Antibody Fv variants against 2-phospho-L-lactate guanylyltransferase

The target was an Actinomycetes 2-phospho-L-lactate guanylyltransferase, possibly a single domain of it: MQGTVYTFETDSREGVVLLDDGSPVPFDAAAFDAGGMRFLRPGQRVRMTLDPAGGRVVLVTLHTLPDPLR

The starting binder was this antibody Fv: VH: QVQLQQSGPRLVRPSQTLSLTCAISGDSVTAGLIAWSWIRQSPSRGLEWLGRTFARSPFSDDYAVSVKSRITVNPDTSRNQFTLQLNSVTPEDTALYYCARMVLLSRIANLLTDYWGQGTLVTVSS VL: QSALTQPASVSGSPGQSITISCTGTSSDVRRMSAISWYQQHPDKAPKVLLYEVSKRPSGVSSRFSGSKSGNTASLTISGLQAEDQADYHCSSARILSPMVFGGGTKLTVL

The predicted pose of the binder on its target:
């Protein structure tokens, strides 16, 4: 799924993405690190992958980048 | 002005479900960047956050570990309200219950609790 | 035990300044950047005084100020007034973590 970065805290590597309907989706450092980025900025378009249970984000990366591990 | 008006029973028997309602005026339960929360207060435990819901984004819902197996917080768009259900109550659940509005802020992804309901004192007793 | 430690009580005379502390664990510095302070008069709901350590919402007197150093946040009330007699709670709420409260501090104005 896709959204726009609302906030990213560089020290913790945590943040929030807003979906196009305004829904906030939080992500942690593990999801960010899996995406291969050094940092994110508010306003960047990203895509996210949920775990198979659908409850937690496991990958956040730039919208145009391929999955770094597949 | 945003106002939160609570309603619900003041006495609940052990093992039953505690149900409280928080009616919202001056805002929508589906407002973006808003979480709707329940907090309780007792002399022995002070203020204790129970859980919150983002009506637009259940991905962001969260509950306190101490009650997670027994709690449900549900938005009701048609009535512009949200509810607490706390199952299998014991006397330890006796407390003053508040509903609250929380705003998601952008600098460090923190939540600011800016409006509180009037409080409902709930006694759990046989 | 509370994850945030506050003194149980403080007191001061009208016109004085007083400070209430709120201390987290040494490993939890990010929680301290999200500290909010709430004032609660008897039989009333809490109301926010400060958020993000030192920011005041509109309508809150500049007599209330906040700071932090390491894992301790502080609320300072200058020009103490009788109406400041209340309970004061610190809290932290980041979206990826459960919200936590300090144990509360009763302020007595002599």

Numbering is sequential along each chain rather than by an antibody scheme. Every structure and binding outcome here came from computation, not experiment.

The site lay mainly on target strands, where Y6, L18, P24 and P26 offered nonpolar surface and E9 and E14 offered acidic groups. The starting Fv met it with all three heavy-chain CDR loops and with light-chain CDR-L1 and CDR-L3. Each round made one replacement in the working design, the best variant up to that point.

Round 1. Heavy-chain L33M replaced a CDR-H1 leucine that rested against target Y6 and L18. Predicted affinity fell, and leucine was kept. The variant could not be placed reliably on the target; flexible methionine may have filled this space less well than branched leucine.

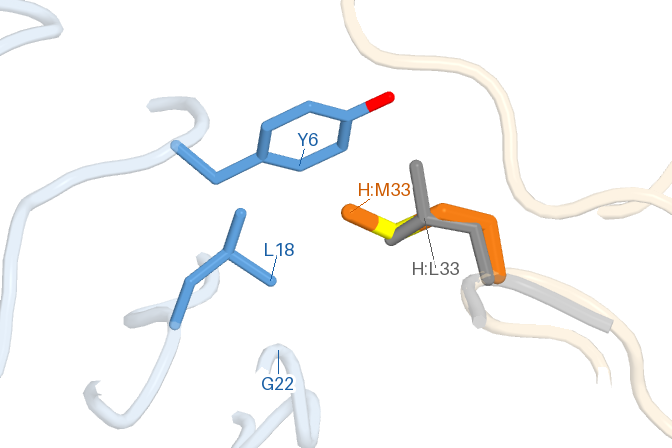
Heavy-chain L33M is shown with the old side chain gray, the new one orange, and target Y6, L18 and G22 blue. These views use one predicted model apiece and draw its polar contacts as dashes; the text counts only contacts that most of the models share.

Round 2. Heavy-chain L104V shortened a CDR-H3 residue that contacted target Y6 and P24 and hydrogen-bonded to Y6 through its backbone. Relative to the working design, the modelled interaction was weaker. No dependable binding geometry emerged, but valine was plausibly too short to span both rings.

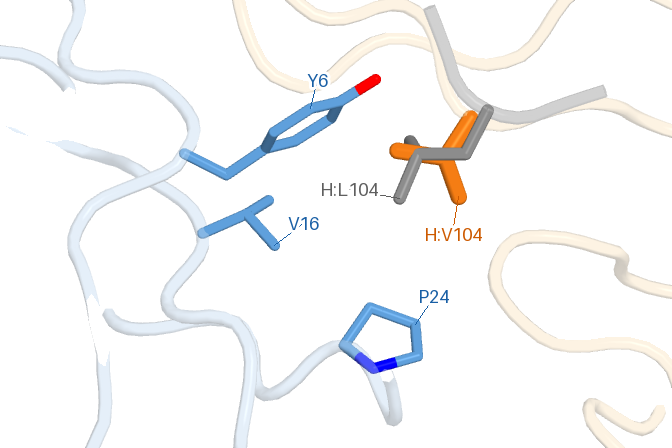
Heavy-chain L104V is shown with target Y6, V16 and P24.

Round 3. Heavy-chain S106I changed a CDR-H3 serine that lay against target Y6 and used its backbone to hydrogen-bond with T7. The prediction indicated a probably worse binder. Its placement was uncertain, although a bulky, β-branched side chain could have crowded the loop.

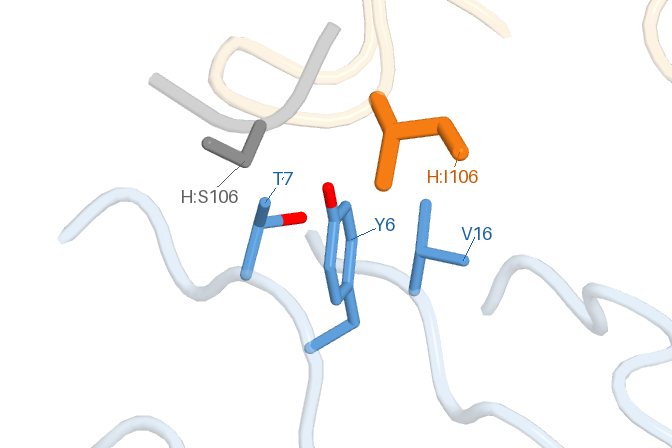
Heavy-chain S106I is shown with target Y6, T7 and V16.

Round 4. Heavy-chain F54E put an acid in place of the CDR-H2 ring that leaned on target P24. Computed affinity dropped, and the new contacts could not be assigned. Aromatic rings pair well with proline, whereas a carboxylate would probably be costly to bury there.

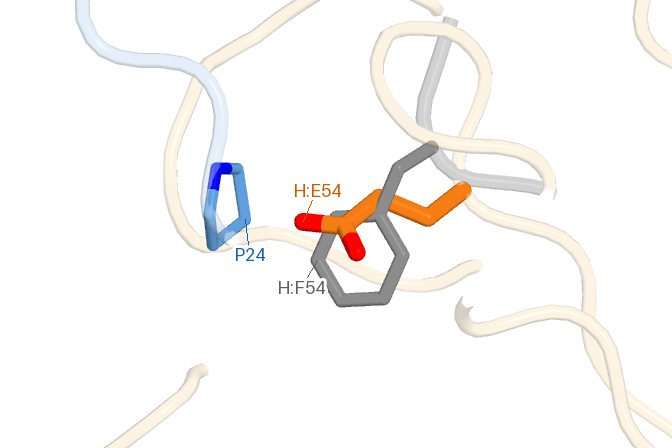
Heavy-chain F54E is shown with target P24.

Round 5. Heavy-chain S106D introduced a negative charge at the serine contacting target Y6 and T7. The predicted interaction was weaker than that of the working design, with no clear binding mode. Aspartate may have been hard to strip of water, or repelled by the site's acidic residues.

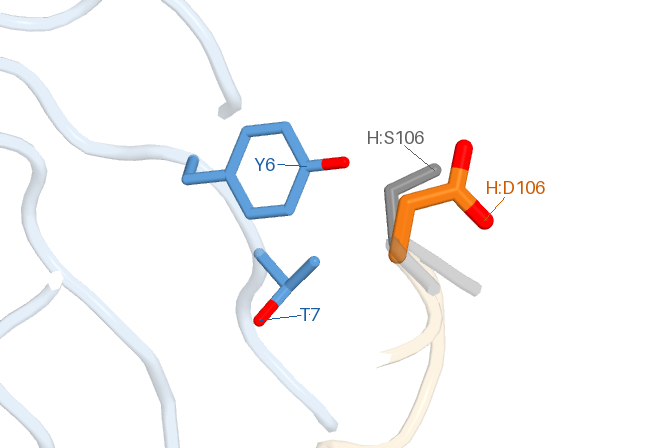
Heavy-chain S106D is shown with target Y6 and T7.

Round 6. Heavy-chain L104W enlarged the leucine that bridged target Y6 and P24. This was modelled as a probably poorer binder, without a trustworthy orientation. Together with the valine result, it suggested a space sized for leucine.

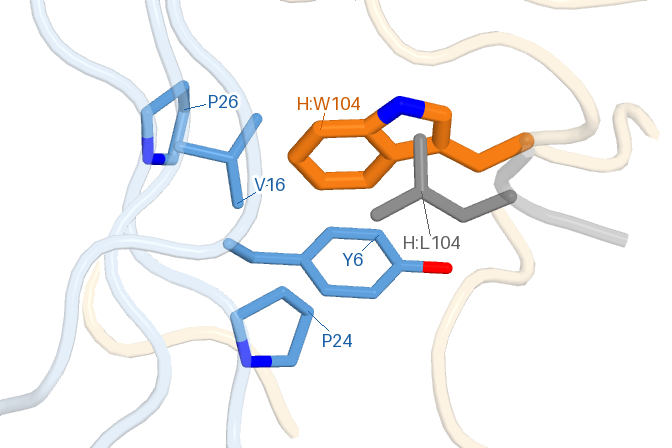
Heavy-chain L104W is shown with target Y6, V16, P24 and P26.

Round 7. Heavy-chain S106Q exchanged the serine beside target Y6 and T7 for a longer, neutral amide. Expected affinity held steady, and serine was retained. Glutamine still lay against Y6 and hydrogen-bonded to its backbone. Having neither a charge nor a β-branch may have let it fit where aspartate and isoleucine did not.

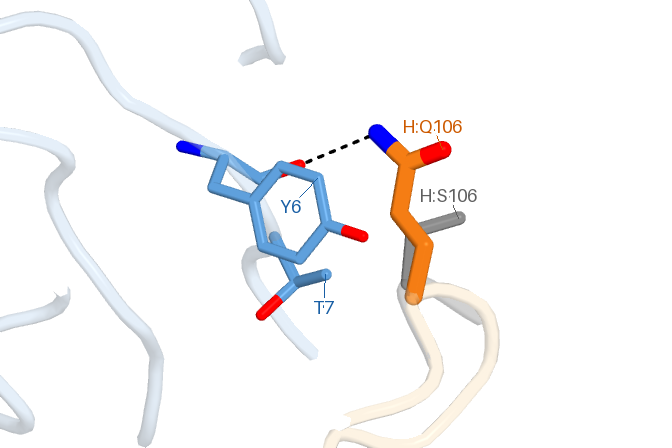
Heavy-chain S106Q is shown with target Y6 and T7.

Round 8. Light-chain I95Y replaced a CDR-L3 isoleucine that sat on target P26. Compared with the working design, computed binding weakened. The complex was too uncertain to interpret, but tyrosine may have been too large for a close aliphatic contact.

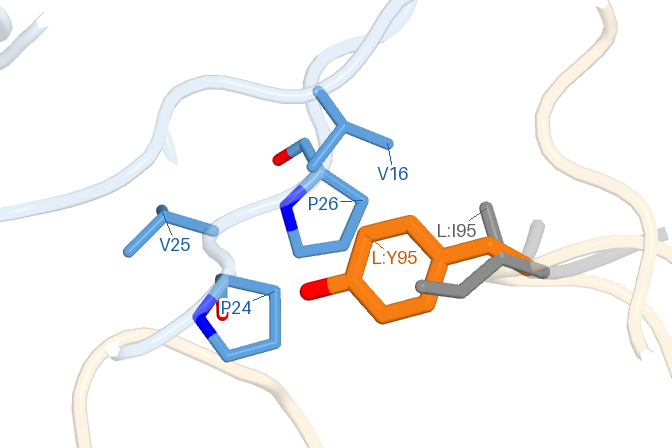
Light-chain I95Y is overlaid on the earlier design's pose, with target V16, P24, V25 and P26.

Round 9. Heavy-chain R56N shortened a CDR-H2 arginine that hydrogen-bonded to the backbone of target D21 and, through its own backbone, to S23. The variant was predicted to bind less well and had no well-defined position. Asparagine probably lacked the reach to preserve the D21 bond.

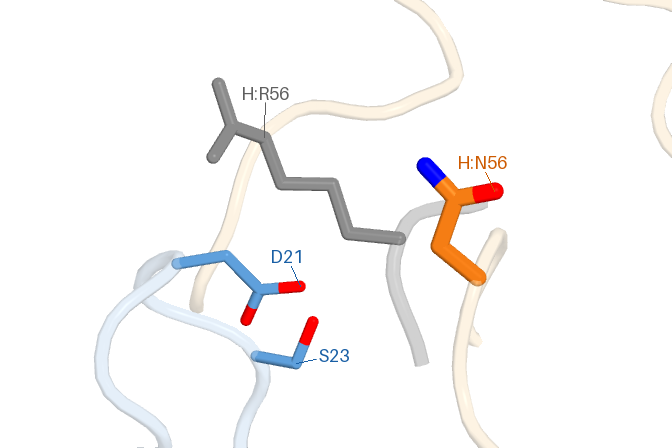
Heavy-chain R56N is shown with target D21 and S23.

Round 10. Light-chain L96Y altered a CDR-L3 leucine nestled among target E14, P26 and D28. Modelled affinity declined. The new contacts were unresolved, though a rigid ring may have fitted poorly among these neighbours.

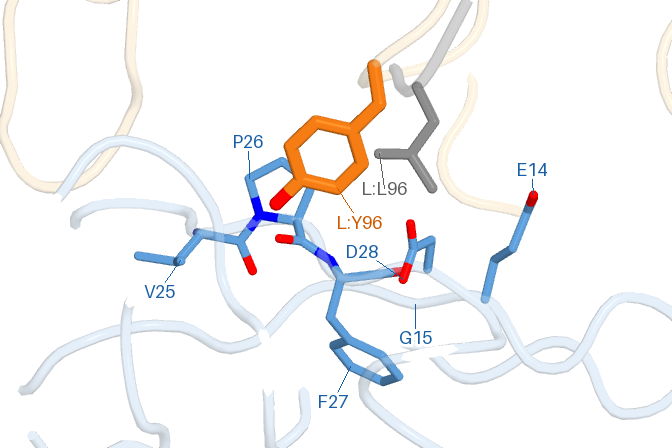
Light-chain L96Y is overlaid on the earlier design's pose, with target residues including E14, P26, F27 and D28.

Round 11. Light-chain R30H replaced a CDR-L1 arginine that touched target S12. Relative to the working design, the expected interaction was weaker, and the Fv could not be positioned with confidence. Histidine is shorter and mostly neutral, so it probably complemented this acidic region less well.

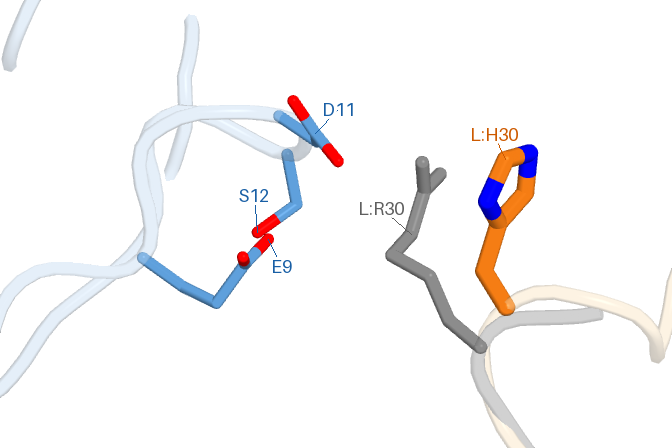
Light-chain R30H is overlaid on the earlier design's pose, with target E9, D11 and S12.

Round 12. Heavy-chain L105Y changed a CDR-H3 leucine that only grazed target Y6. It was computed to be a probably neutral change and was not adopted. Tyrosine made no consistent target contact, and heavy-chain S106 lost its contacts with Y6 and T7. The side chain at position 105 therefore seemed to contribute little.

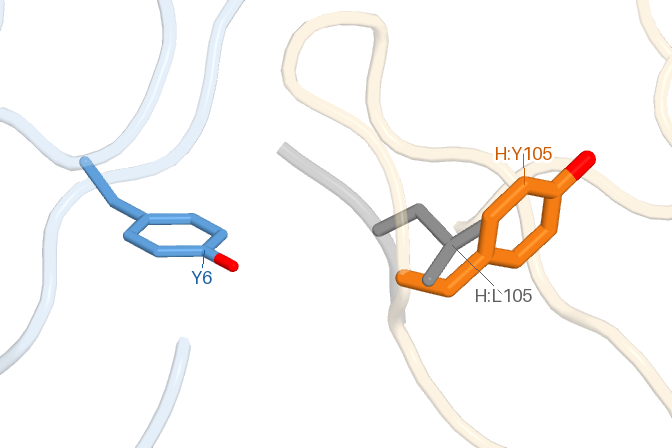
Heavy-chain L105Y is shown with target Y6.

Round 13. Heavy-chain A109T enlarged a CDR-H3 alanine that scarcely reached target T7 and V16. Predicted affinity rose, and this variant became the working design. Threonine settled against target G15. Glycine leaves a strand's backbone exposed, and the slightly larger side chain probably filled the gap above it.

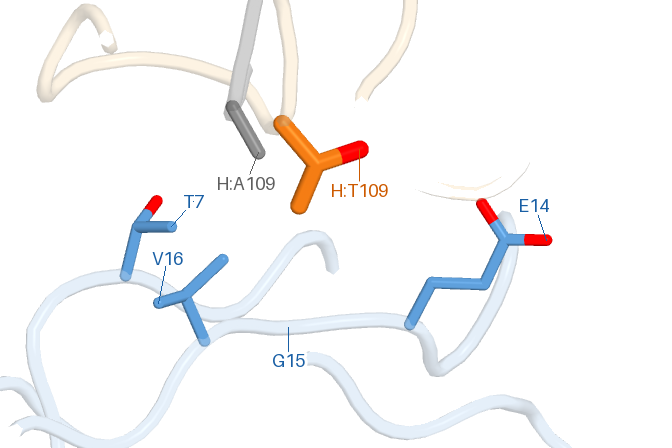
Heavy-chain A109T is shown with target T7, E14, G15 and V16.

Round 14. Light-chain I95Y was repeated in the new working design, where the isoleucine contacted target V16 as well as P26. The modelled interaction was far weaker, again without a reliable geometry. Losses in both backgrounds suggested that this patch suited a compact aliphatic residue, and isoleucine stayed.

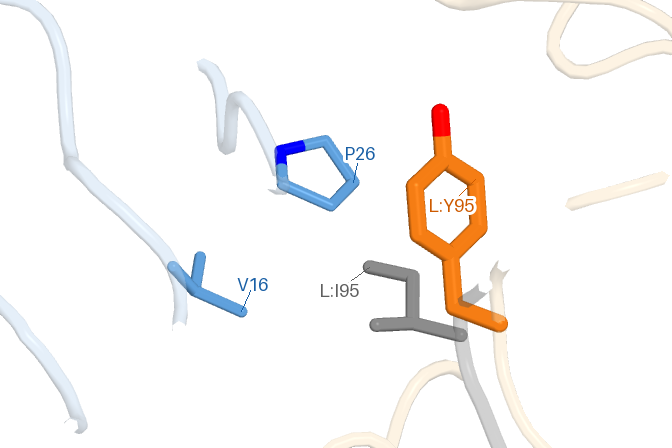
Light-chain I95Y is shown with target V16 and P26.

Round 15. Heavy-chain F59I replaced a CDR-H2 phenylalanine that lay on target L50 and G55. The prediction indicated a probably better binder, which was carried forward. Isoleucine contacted target P26 and G55, heavy-chain P58 gained target L19 and V25, and heavy-chain S60 formed a backbone-to-backbone hydrogen bond with G55. In exchange, heavy-chain R56 and L104 lost their hydrogen bonds to target D21 and Y6, respectively, and heavy-chain S57 left target P24. The smaller side chain may have let CDR-H2 sit closer, outweighing those losses.

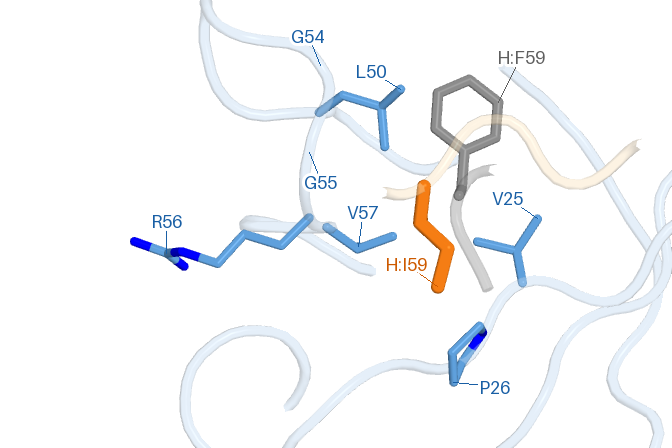
Heavy-chain F59I is shown with target residues including V25, P26, L50 and G55.

Round 16. Heavy-chain S106G removed the side chain of the serine contacting target Y6 and T7. Computed affinity was about unchanged, so the working design stood. Glycine only brushed those residues. Elsewhere, heavy-chain R56 regained its bond to target D21, heavy-chain S57 met target S23, heavy-chain I59 traded target P26 for L50, and heavy-chain P58 lost target L19 and V25. The serine hydroxyl appeared dispensable, in keeping with the glutamine result.

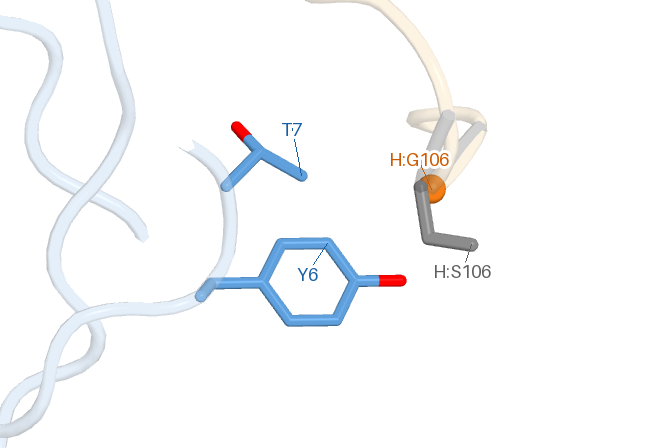
Heavy-chain S106G is shown with target Y6 and T7.

Round 17. Heavy-chain F54W enlarged the ring resting on target P24. The predicted interaction was neither stronger nor weaker, and phenylalanine was kept. Tryptophan made the same contact. Set beside the glutamate result, this implied that a nonpolar ring face mattered more than its size.

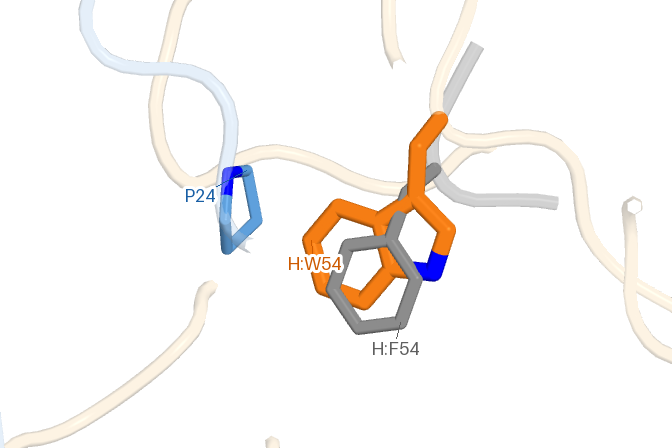
Heavy-chain F54W is shown with target P24.

Round 18. Heavy-chain I108S replaced a CDR-H3 isoleucine in marginal contact with target E9. The variant was predicted to be a far better binder and became the working design. Serine itself only skimmed target Y6 and T7. The backbone of heavy-chain L105 gained a hydrogen bond to Y6, while heavy-chain L33 and S106 no longer packed against that tyrosine and S106 lost its bond to T7. These contacts did not explain so large a gain. Removing hydrophobic bulk near an acid may have let the loop settle more favorably.

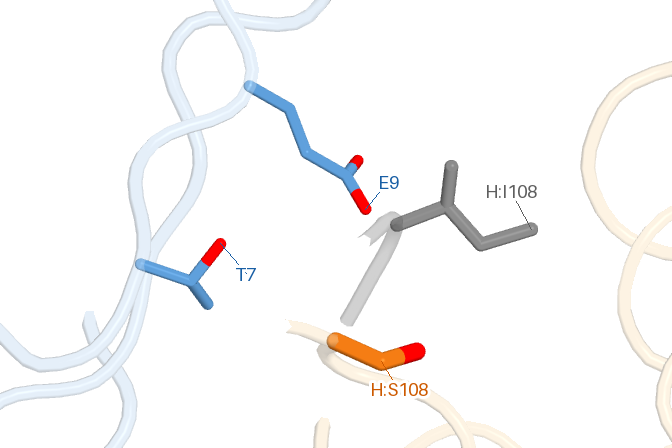
Heavy-chain I108S is shown with target T7 and E9.

The best design overall combined heavy-chain F59I, I108S and A109T: VH: QVQLQQSGPRLVRPSQTLSLTCAISGDSVTAGLIAWSWIRQSPSRGLEWLGRTFARSPISDDYAVSVKSRITVNPDTSRNQFTLQLNSVTPEDTALYYCARMVLLSRSTNLLTDYWGQGTLVTVSS VL: QSALTQPASVSGSPGQSITISCTGTSSDVRRMSAISWYQQHPDKAPKVLLYEVSKRPSGVSSRFSGSKSGNTASLTISGLQAEDQADYHCSSARILSPMVFGGGTKLTVL

It was predicted to bind far better than the starting Fv, with moderate confidence in the modelled interface.

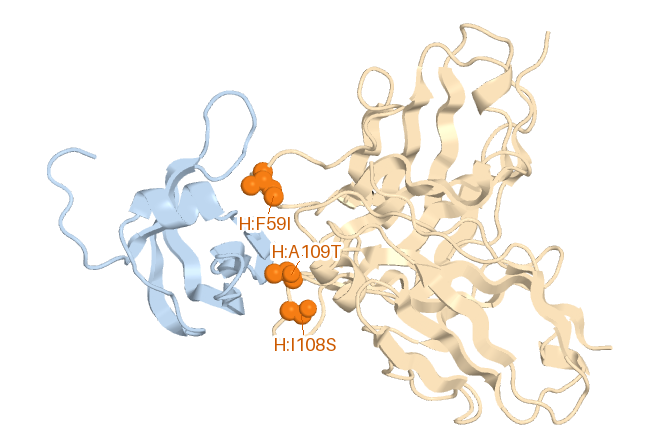
The final complex is shown with the target pale blue, the binder pale orange, and side chains that differ from the start as orange spheres.

Overall, the predictions favored closely fitted nonpolar residues over the target strands: heavy-chain L33 on L18, heavy-chain L104 on Y6 and P24, an aromatic ring at heavy-chain 54 on P24, and light-chain I95 and L96 around P26. Isoleucine was preferred to phenylalanine at heavy-chain 59, near target V25 and G55. In CDR-H3, they favored small polar residues, with serine at 108 and threonine at 109, the latter covering target G15 and hydrogen-bonding to E9 in the final model. Arginines served the acidic regions, where light-chain R30 and R94 formed salt bridges with target E9 and E14 and heavy-chain R56 engaged D21, although R94 was never varied.

The predictions disfavored tyrosine at light-chain 95 or 96, histidine at light-chain 30 and, in the heavy chain, methionine at 33, glutamate at 54, asparagine at 56, and valine or tryptophan at 104. Heavy-chain 105 tolerated tyrosine and 106 tolerated glutamine or glycine, but isoleucine and aspartate at 106 were best avoided.